The target is a bacterial transcriptional regulator of the HxlR family, a group of DNA-binding proteins.

Target sequence: MCRPPAVVVLSELPGRPCSIAAALEVVGDRWALLAVREVHLGAHRFSDVLAGTGAPRDRLAARLKDLVAAGVLERRPYQDAPPRSDHHLTEAGRELVPVLAALRTWGRRWAVEDEDASTG

The site spans a helical surface and the strands beside it. The helices present F46 and S47, then a stretch that includes R57, D58, A61, A62, R63, L64, K65 and D66. The strands add R75, Y78, R84, S85 and H87, with R45 and P83 in nearby loops. It is an arginine-rich surface with small nonpolar patches.

The binder is a 70-residue helical miniprotein that meets this site with its second and third helices. All structures and binding effects described here come from computation, and none has been measured.

Starting binder, the initial lead: SFEELFERAEEQFREEVAEFIEEHPGESEEAIRADPDDLFAEFVEEEELNDEEIRRILIAWERAFEEALQ

Predicted structure:
Amino acid sequence: MCRPPAVVVLSELPGRPCSIAAALEVVGDRWALLAVREVHLGAHRFSDVLAGTGAPRDRLAARLKDLVAAGVLERRPYQDAPPRSDHHLTEAGRELVPVLAALRTWGRRWAVEDEDASTG
Amino acid sequence: SFEELFERAEEQFREEVAEFIEEHPGESEEAIRADPDDLFAEFVEEEELNDEEIRRILIAWERAFEEALQ
């Protein structure tokens, strides 16, 4: 099994040593999980993820870099001249998809205003 | 140093963005922005940069893109 190379040291976290807190060090930024969502939905180039998240360019670039360093995403070359790479979910990244589903369910119930025709 | 990297970024973005836009005459700004956006992202991913440094690199990229559209 391939583990992400950049992991959180629990004893160095503030407060209760906790794997939830460790996960949030990786995905706790507002754009991190939205980037994972977009890659899961088939966005692979930075420009595609940018369009799907609506994130500021610098924020998204930083988050994608962090997600690659954490082993949630991996880069794959798609063009040689000039060199370009895009982003794909790793095994660790795919295991975040159920987290996105839970967030969607919670958000639909508690965070989205009820719209007469399309609320679920 | 970061300042040397920033100067290199300015030169690289100016050259590559201008060349890309010149090769795609008549396209709308929205339509031609994707490849320069991918250029910015590739630069950031290949360098050791913190968030503040990435924001500064974006400034260099934005300048290059605006200059190329003139």

The first mutant is D35→E + I54→Y + R55→D. In the current lead, D35 forms a salt bridge with target R84, I54 lies against target D58 and A62, and R55 pairs with target D58. Carrying these mutations, the binder is predicted to attach much less firmly. The model finds no reliable placement for it. Charge reversal beside target D58 and a bulky ring against target A62 are both plausible causes, but their effects cannot be separated.

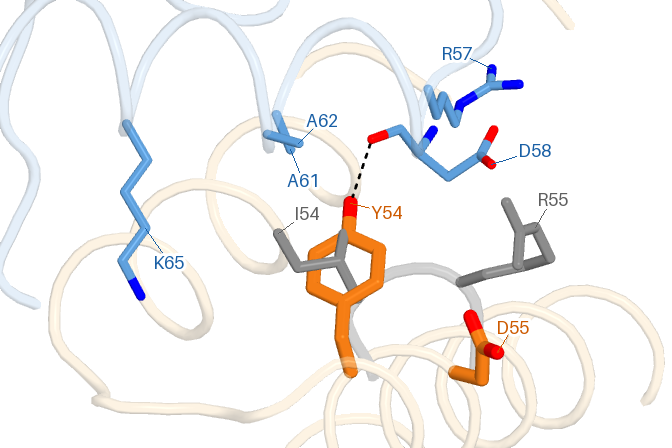
Binder I54→Y and R55→D near target R57, D58, A61, A62 and K65, with old side chains in gray, new ones in orange and target residues in blue. Throughout, dashed lines are the polar contacts of just the one model drawn; some don't hold up in repeat predictions, and the text doesn't count them.

E45→M changes a helix 2 glutamate that rests on target R75, hydrogen-bonds to target H87 and makes a backbone hydrogen bond to target K65. The variant shows essentially unchanged predicted binding and is not kept. Methionine retains the backbone bond and packs against target L64, K65, V68 and R75. The added nonpolar contact probably offsets the lost bond to the histidine.

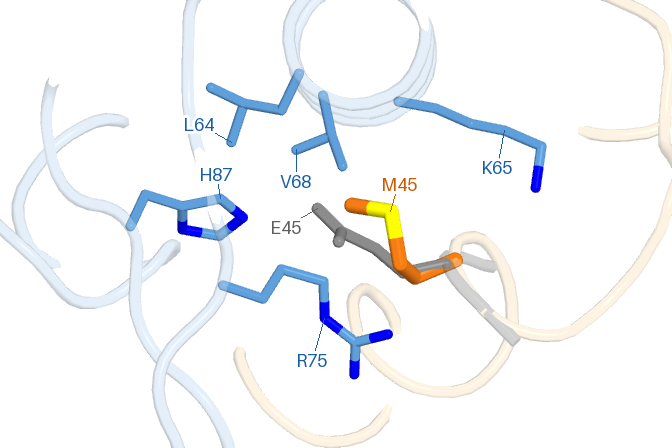
Binder E45→M among target L64, K65, V68, R75 and H87.

In D38→Y + E46→M + I54→L, the original D38 hydrogen-bonds to both the side chain and backbone of target S47. E46 grazes target R75, and I54 sits on target D58 and A62. The combination sharply weakens predicted binding, and no dependable pose emerges. Tyrosine is unlikely to reproduce the aspartate's short-range bonds, although the other mutations may share the blame.

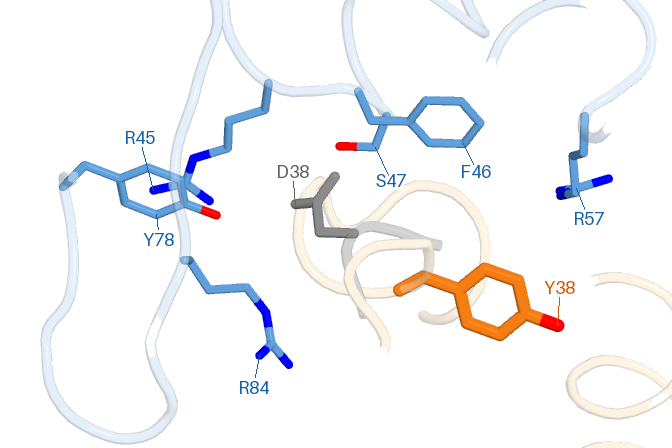
Binder D38→Y, laid onto the earlier design's pose, near target R45, F46, S47, R57, Y78 and R84.

F40→H replaces a helix 2 ring nestled against target F46, R57 and A61. With histidine here, the binder is expected to hold far less firmly. Its position on the target becomes uncertain. This single mutation suggests that the patch needs a large hydrophobic side chain, and that a smaller, polar ring cannot stand in.

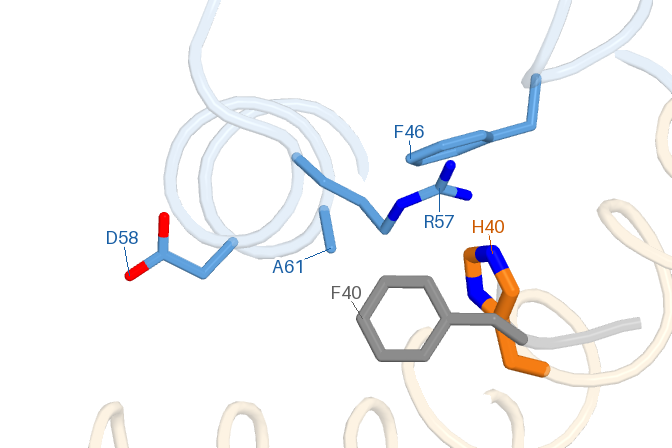
Binder F40→H beside target F46, R57, D58 and A61.

L58→K alters a helix 3 leucine that packs against target R57 and D58. The variant shows much poorer modelled binding. Lysine gains a salt bridge to target D58 but loses contact with target R57. A positive charge next to that arginine probably costs more than the new pair returns.

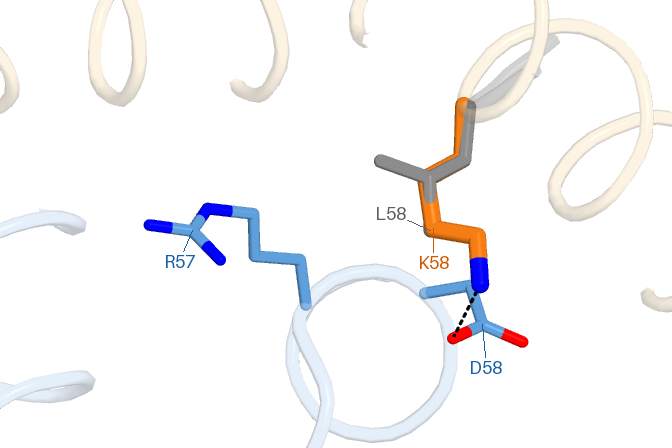
Binder L58→K with target R57 and D58.

E62→Y removes a helix 3 glutamate that only brushes target R57. The mutation greatly weakens computed binding. Tyrosine finds no lasting contact, binder R33 stops packing on target R57, and binder E45 loses its backbone bond to target K65. The glutamate's charge may matter more than its slight contact suggests, since attraction to an arginine acts over a distance.

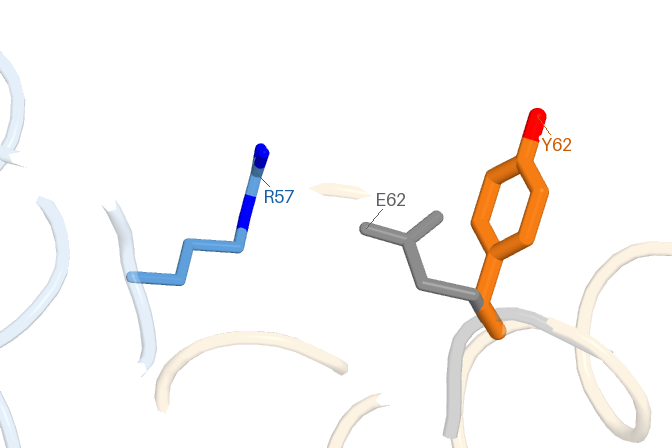
Binder E62→Y near target R57.

Next is L39→V + E46→D + D51→T. L39 leans on target R84, E46 just reaches target R75, and D51 forms a salt bridge with target R63 while lying near the like-charged target D66. So mutated, the binder is predicted to attach less firmly. D46 gains a salt bridge to target R75, and binder E16 gains one to target R84. However, V39 hardly reaches that residue, and T51 merely skims target A62. Losing the pair with target R63 may outweigh the gains, though it is not tested alone.

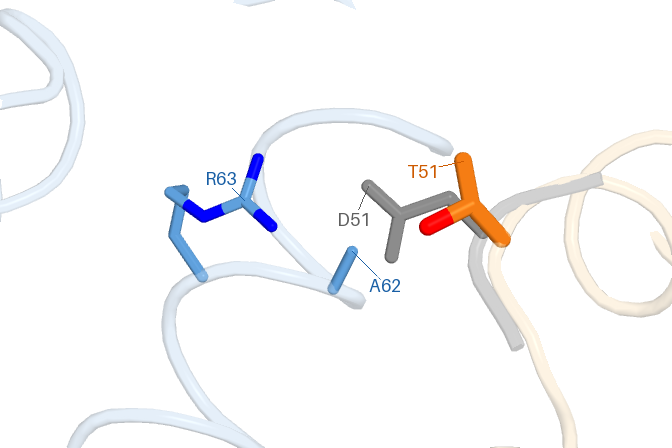
Binder D51→T beside target A62 and R63.

L39→V + E45→Q + L58→K changes the leucine on target R84, the glutamate touching target K65, R75 and H87, and the leucine on target R57 and D58. This variant shows far poorer predicted binding. Valine again makes little contact, glutamine stays on target K65 and R75 but gives up target H87, and lysine again pairs with target D58. Binder D35 also loses its salt bridge to target R84. L58→K is very damaging alone, so it could account for the result.

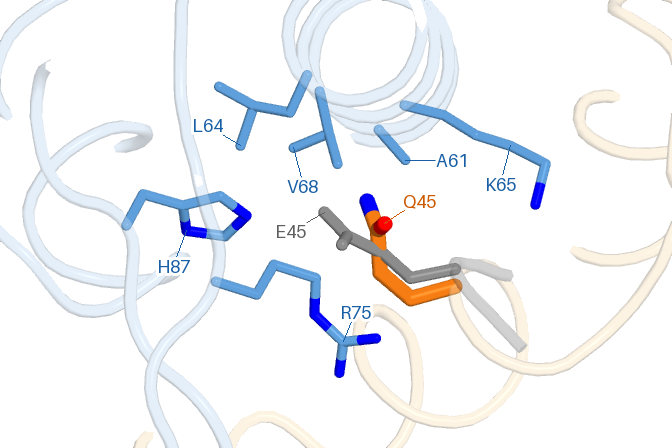
Binder E45→Q among target A61, L64, K65, V68, R75 and H87.

W61→Y swaps the helix 3 aromatic that packs on target R57. It improves predicted binding and becomes the current lead. Tyrosine touches the arginine only lightly, while binder D38 gains a salt bridge to target R45. Binder L39 and V44 ease away from target R84 and A61, respectively, and binder E45 loses its backbone bond to target K65. The smaller ring may let the binder settle differently, but the contacts do not clearly explain the gain.

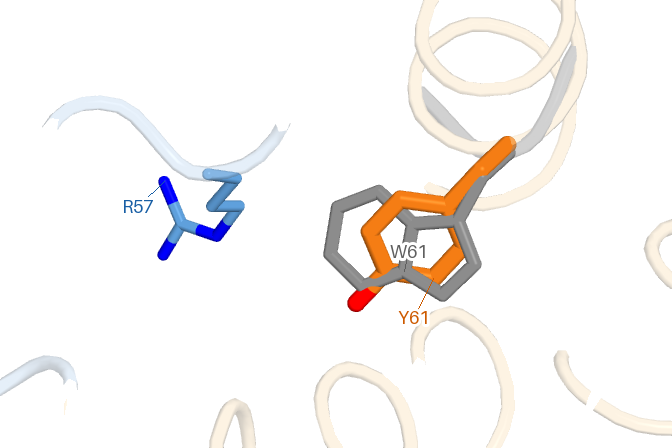
Binder W61→Y next to target R57.

On this background comes I21→V + L58→D + F65→Y. Of the three original residues, only L58 consistently touches the target, at R57 and D58. Carrying this set, the binder is expected to attach less firmly, so the lead stays. The new aspartate forms a salt bridge with target R57 but also sits close to the negative target D58, and binder E45 loses its bond to target H87. V21 and Y65 remain off the interface. They might disturb the binder's own packing, but the cause is unresolved.

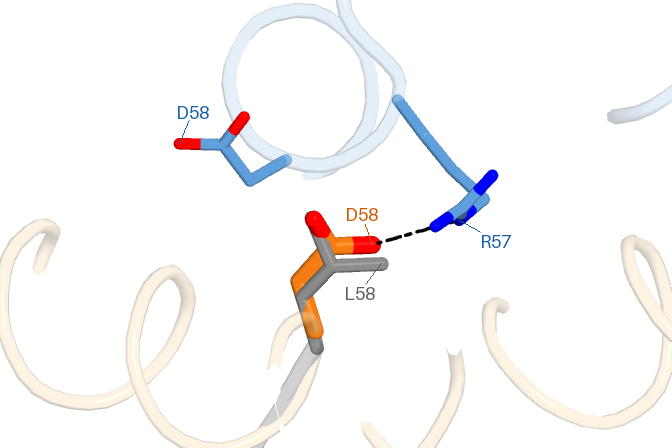
Binder L58→D with target R57 and D58.

E11→R + E45→M + L58→D also builds on the Y61 lead. E11 has no regular target contact, E45 now has a salt bridge to target R75 and a hydrogen bond to target H87, and L58 packs on target R57 and D58. The variant shows better predicted binding, and all three mutations pass into the current lead.

R11 stays clear of the target, while M45 packs against target A61, L64, K65 and R75. Binder D58 packs on target R57 and forms a salt bridge with it, despite the like charge nearby, and binder Y61 packs on that arginine too. This suggests that acid suits position 58 better than lysine does. Still, L58→D also appears in the preceding, weaker mutant, and E45→M alone is neutral in the starting design, so the credit belongs to the combination.

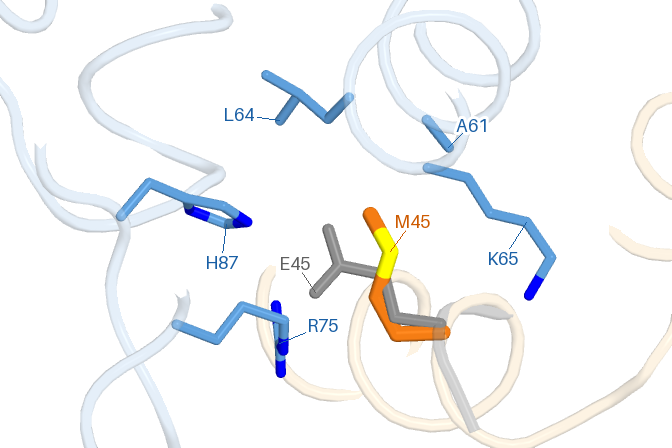
Binder E45→M among target A61, L64, K65, R75 and H87.

A41→G removes a helix 2 methyl group that rests on target F46. It weakens modelled binding. Glycine keeps no consistent contact, and binder D35 loses its salt bridge to target R84. The methyl probably fills a small space against the ring, and glycine may also loosen the helix.

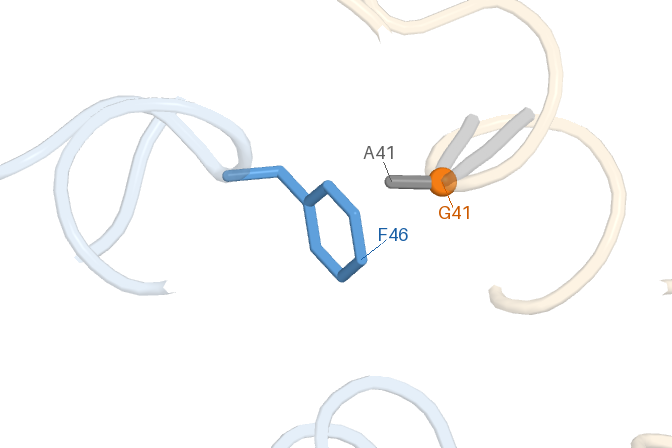
Binder A41→G beside target F46.

L39→A + A41→G + A64→V changes a leucine that now only grazes target R84, the same alanine on target F46, and a helix 3 alanine with no stable target contact. Carrying all three, the binder is predicted to attach far less firmly. A39 and G41 make only faint contact with those target residues, V64 stays off the interface, and binder R55 stops packing on target D58. The drop exceeds that of A41→G alone, so the added mutations appear to compound it.

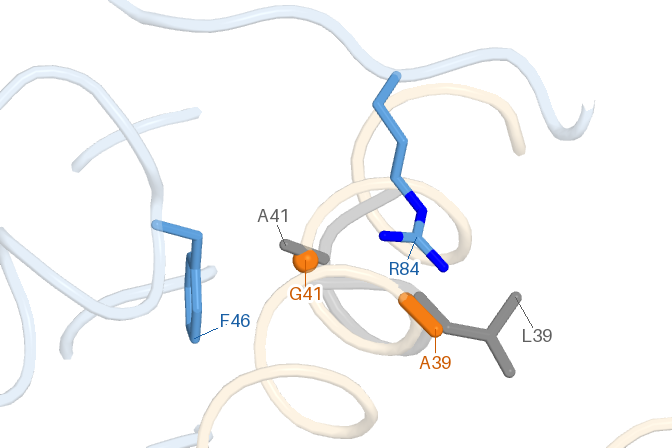
Binder A41→G and L39→A with target F46 and R84.

A64→V alone tests that noncontacting alanine. The variant shows about the same computed binding and is not kept. Valine likewise makes no steady contact. This points to L39→A as the likelier extra burden in the preceding mutant, although the mutations could interact.

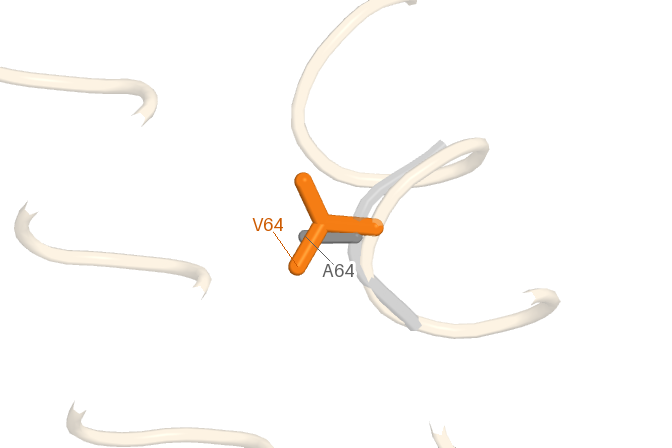
Binder A64→V, with no target residue close enough to draw.

E7→A removes a helix 1 charge that does not engage the target. It has no appreciable effect on predicted binding, and the lead stands. Alanine is also out of reach, which probably explains the tolerance.

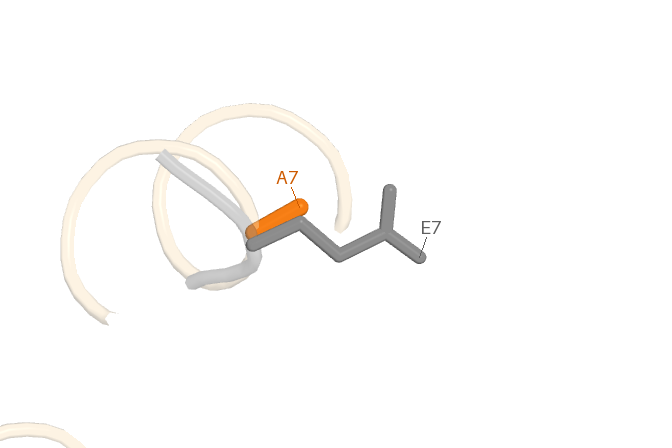
Binder E7→A, with no target residue near enough to show.

E53→Q neutralizes a helix 3 glutamate without a persistent target partner. Carrying it, the binder is expected to attach about as firmly, so it is not adopted. Glutamine finds no partner either, suggesting that the binder's acids matter mainly where they face the site.

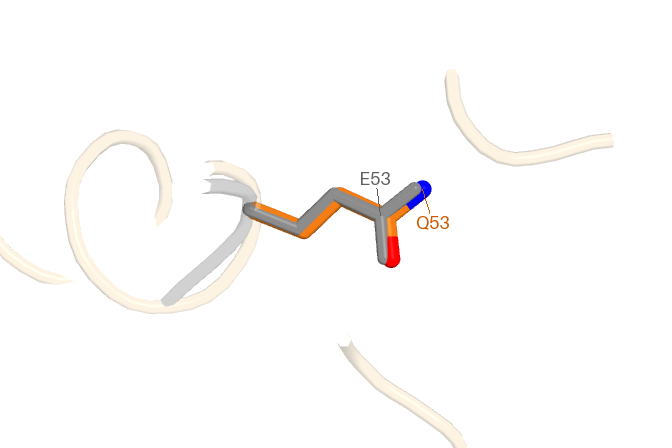
Binder E53→Q, shown without target residues because none is close.

A31→V enlarges a helix 2 residue that lies outside the contact surface. The variant shows similar predicted binding and is set aside. Valine remains clear of the target, and there seems to be room for it.

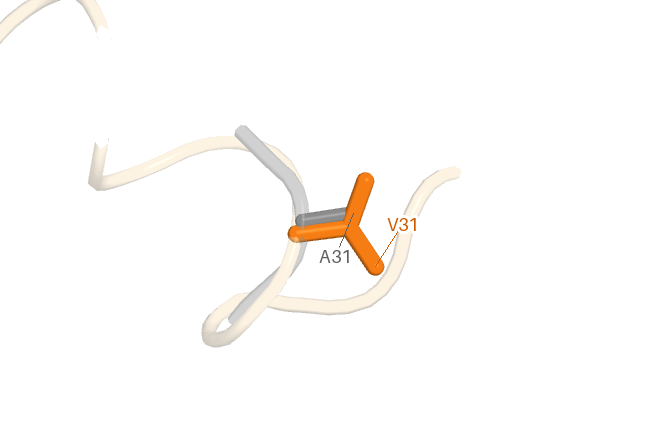
Binder A31→V, with no target residue within drawing range.

In R33→Q + D35→Q + D38→H, the original R33 sits near the like-charged target R57, D35 pairs with target R84, and D38 hydrogen-bonds to target S47. The set severely weakens predicted binding. Q33 makes no steady contact, Q35 keeps only a hydrogen bond to target R84, and H38 leaves the serine to pack on that arginine. Binder F40 also slips off target F46. Losing both acids probably outweighs any relief of repulsion, though no mutation is isolated.

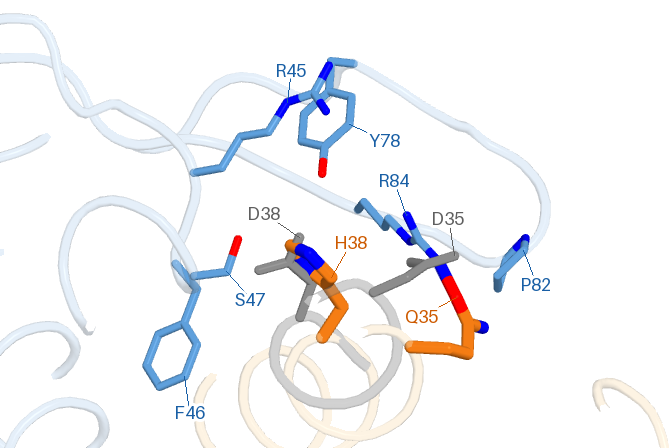
Binder D38→H and D35→Q near target R45, F46, S47, Y78, P82 and R84.

The best design overall is the starting binder with E11→R + E45→M + L58→D + W61→Y. It is predicted to bind far better than the start, with a confidently modelled interface.

Final sequence: SFEELFERAERQFREEVAEFIEEHPGESEEAIRADPDDLFAEFVMEEELNDEEIRRIDIAYERAFEEALQ

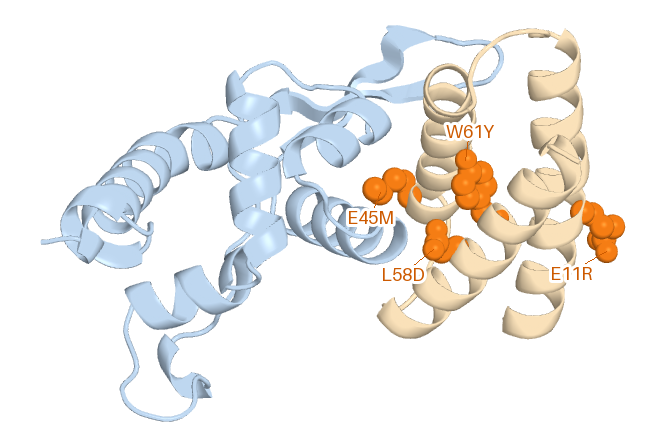
The final complex, with the target in pale blue, the binder in pale orange and side chains that differ from the start as orange spheres.

For this target, the predictions favor a compact hydrophobic center surrounded by well-placed acids. Binder F40 and A41 on target F46 are supported by single mutations, which argue for a large nonpolar ring at 40 and a methyl group at 41. Position 45 accepts glutamate or methionine, with methionine reaching the nonpolar patch around target L64. Around target R57, the favored arrangement has binder D37, D58 and E62, with tyrosine preferred to tryptophan at 61. The aspartate at 58 is supported only in combination.

The remaining modelled anchors are binder D35 on target R84, D38 on target S47, E42 on target R75 and S85, D51 on target R63, and I54 and R55 by target D58. These are worth keeping, as is binder L39, though they are tested only in groups and D37 and E42 are never varied. The predictions disfavor histidine at binder position 40, glycine at 41, lysine at 58 and tyrosine at 62, while the single mutations at 7, 31, 53 and 64 make little difference.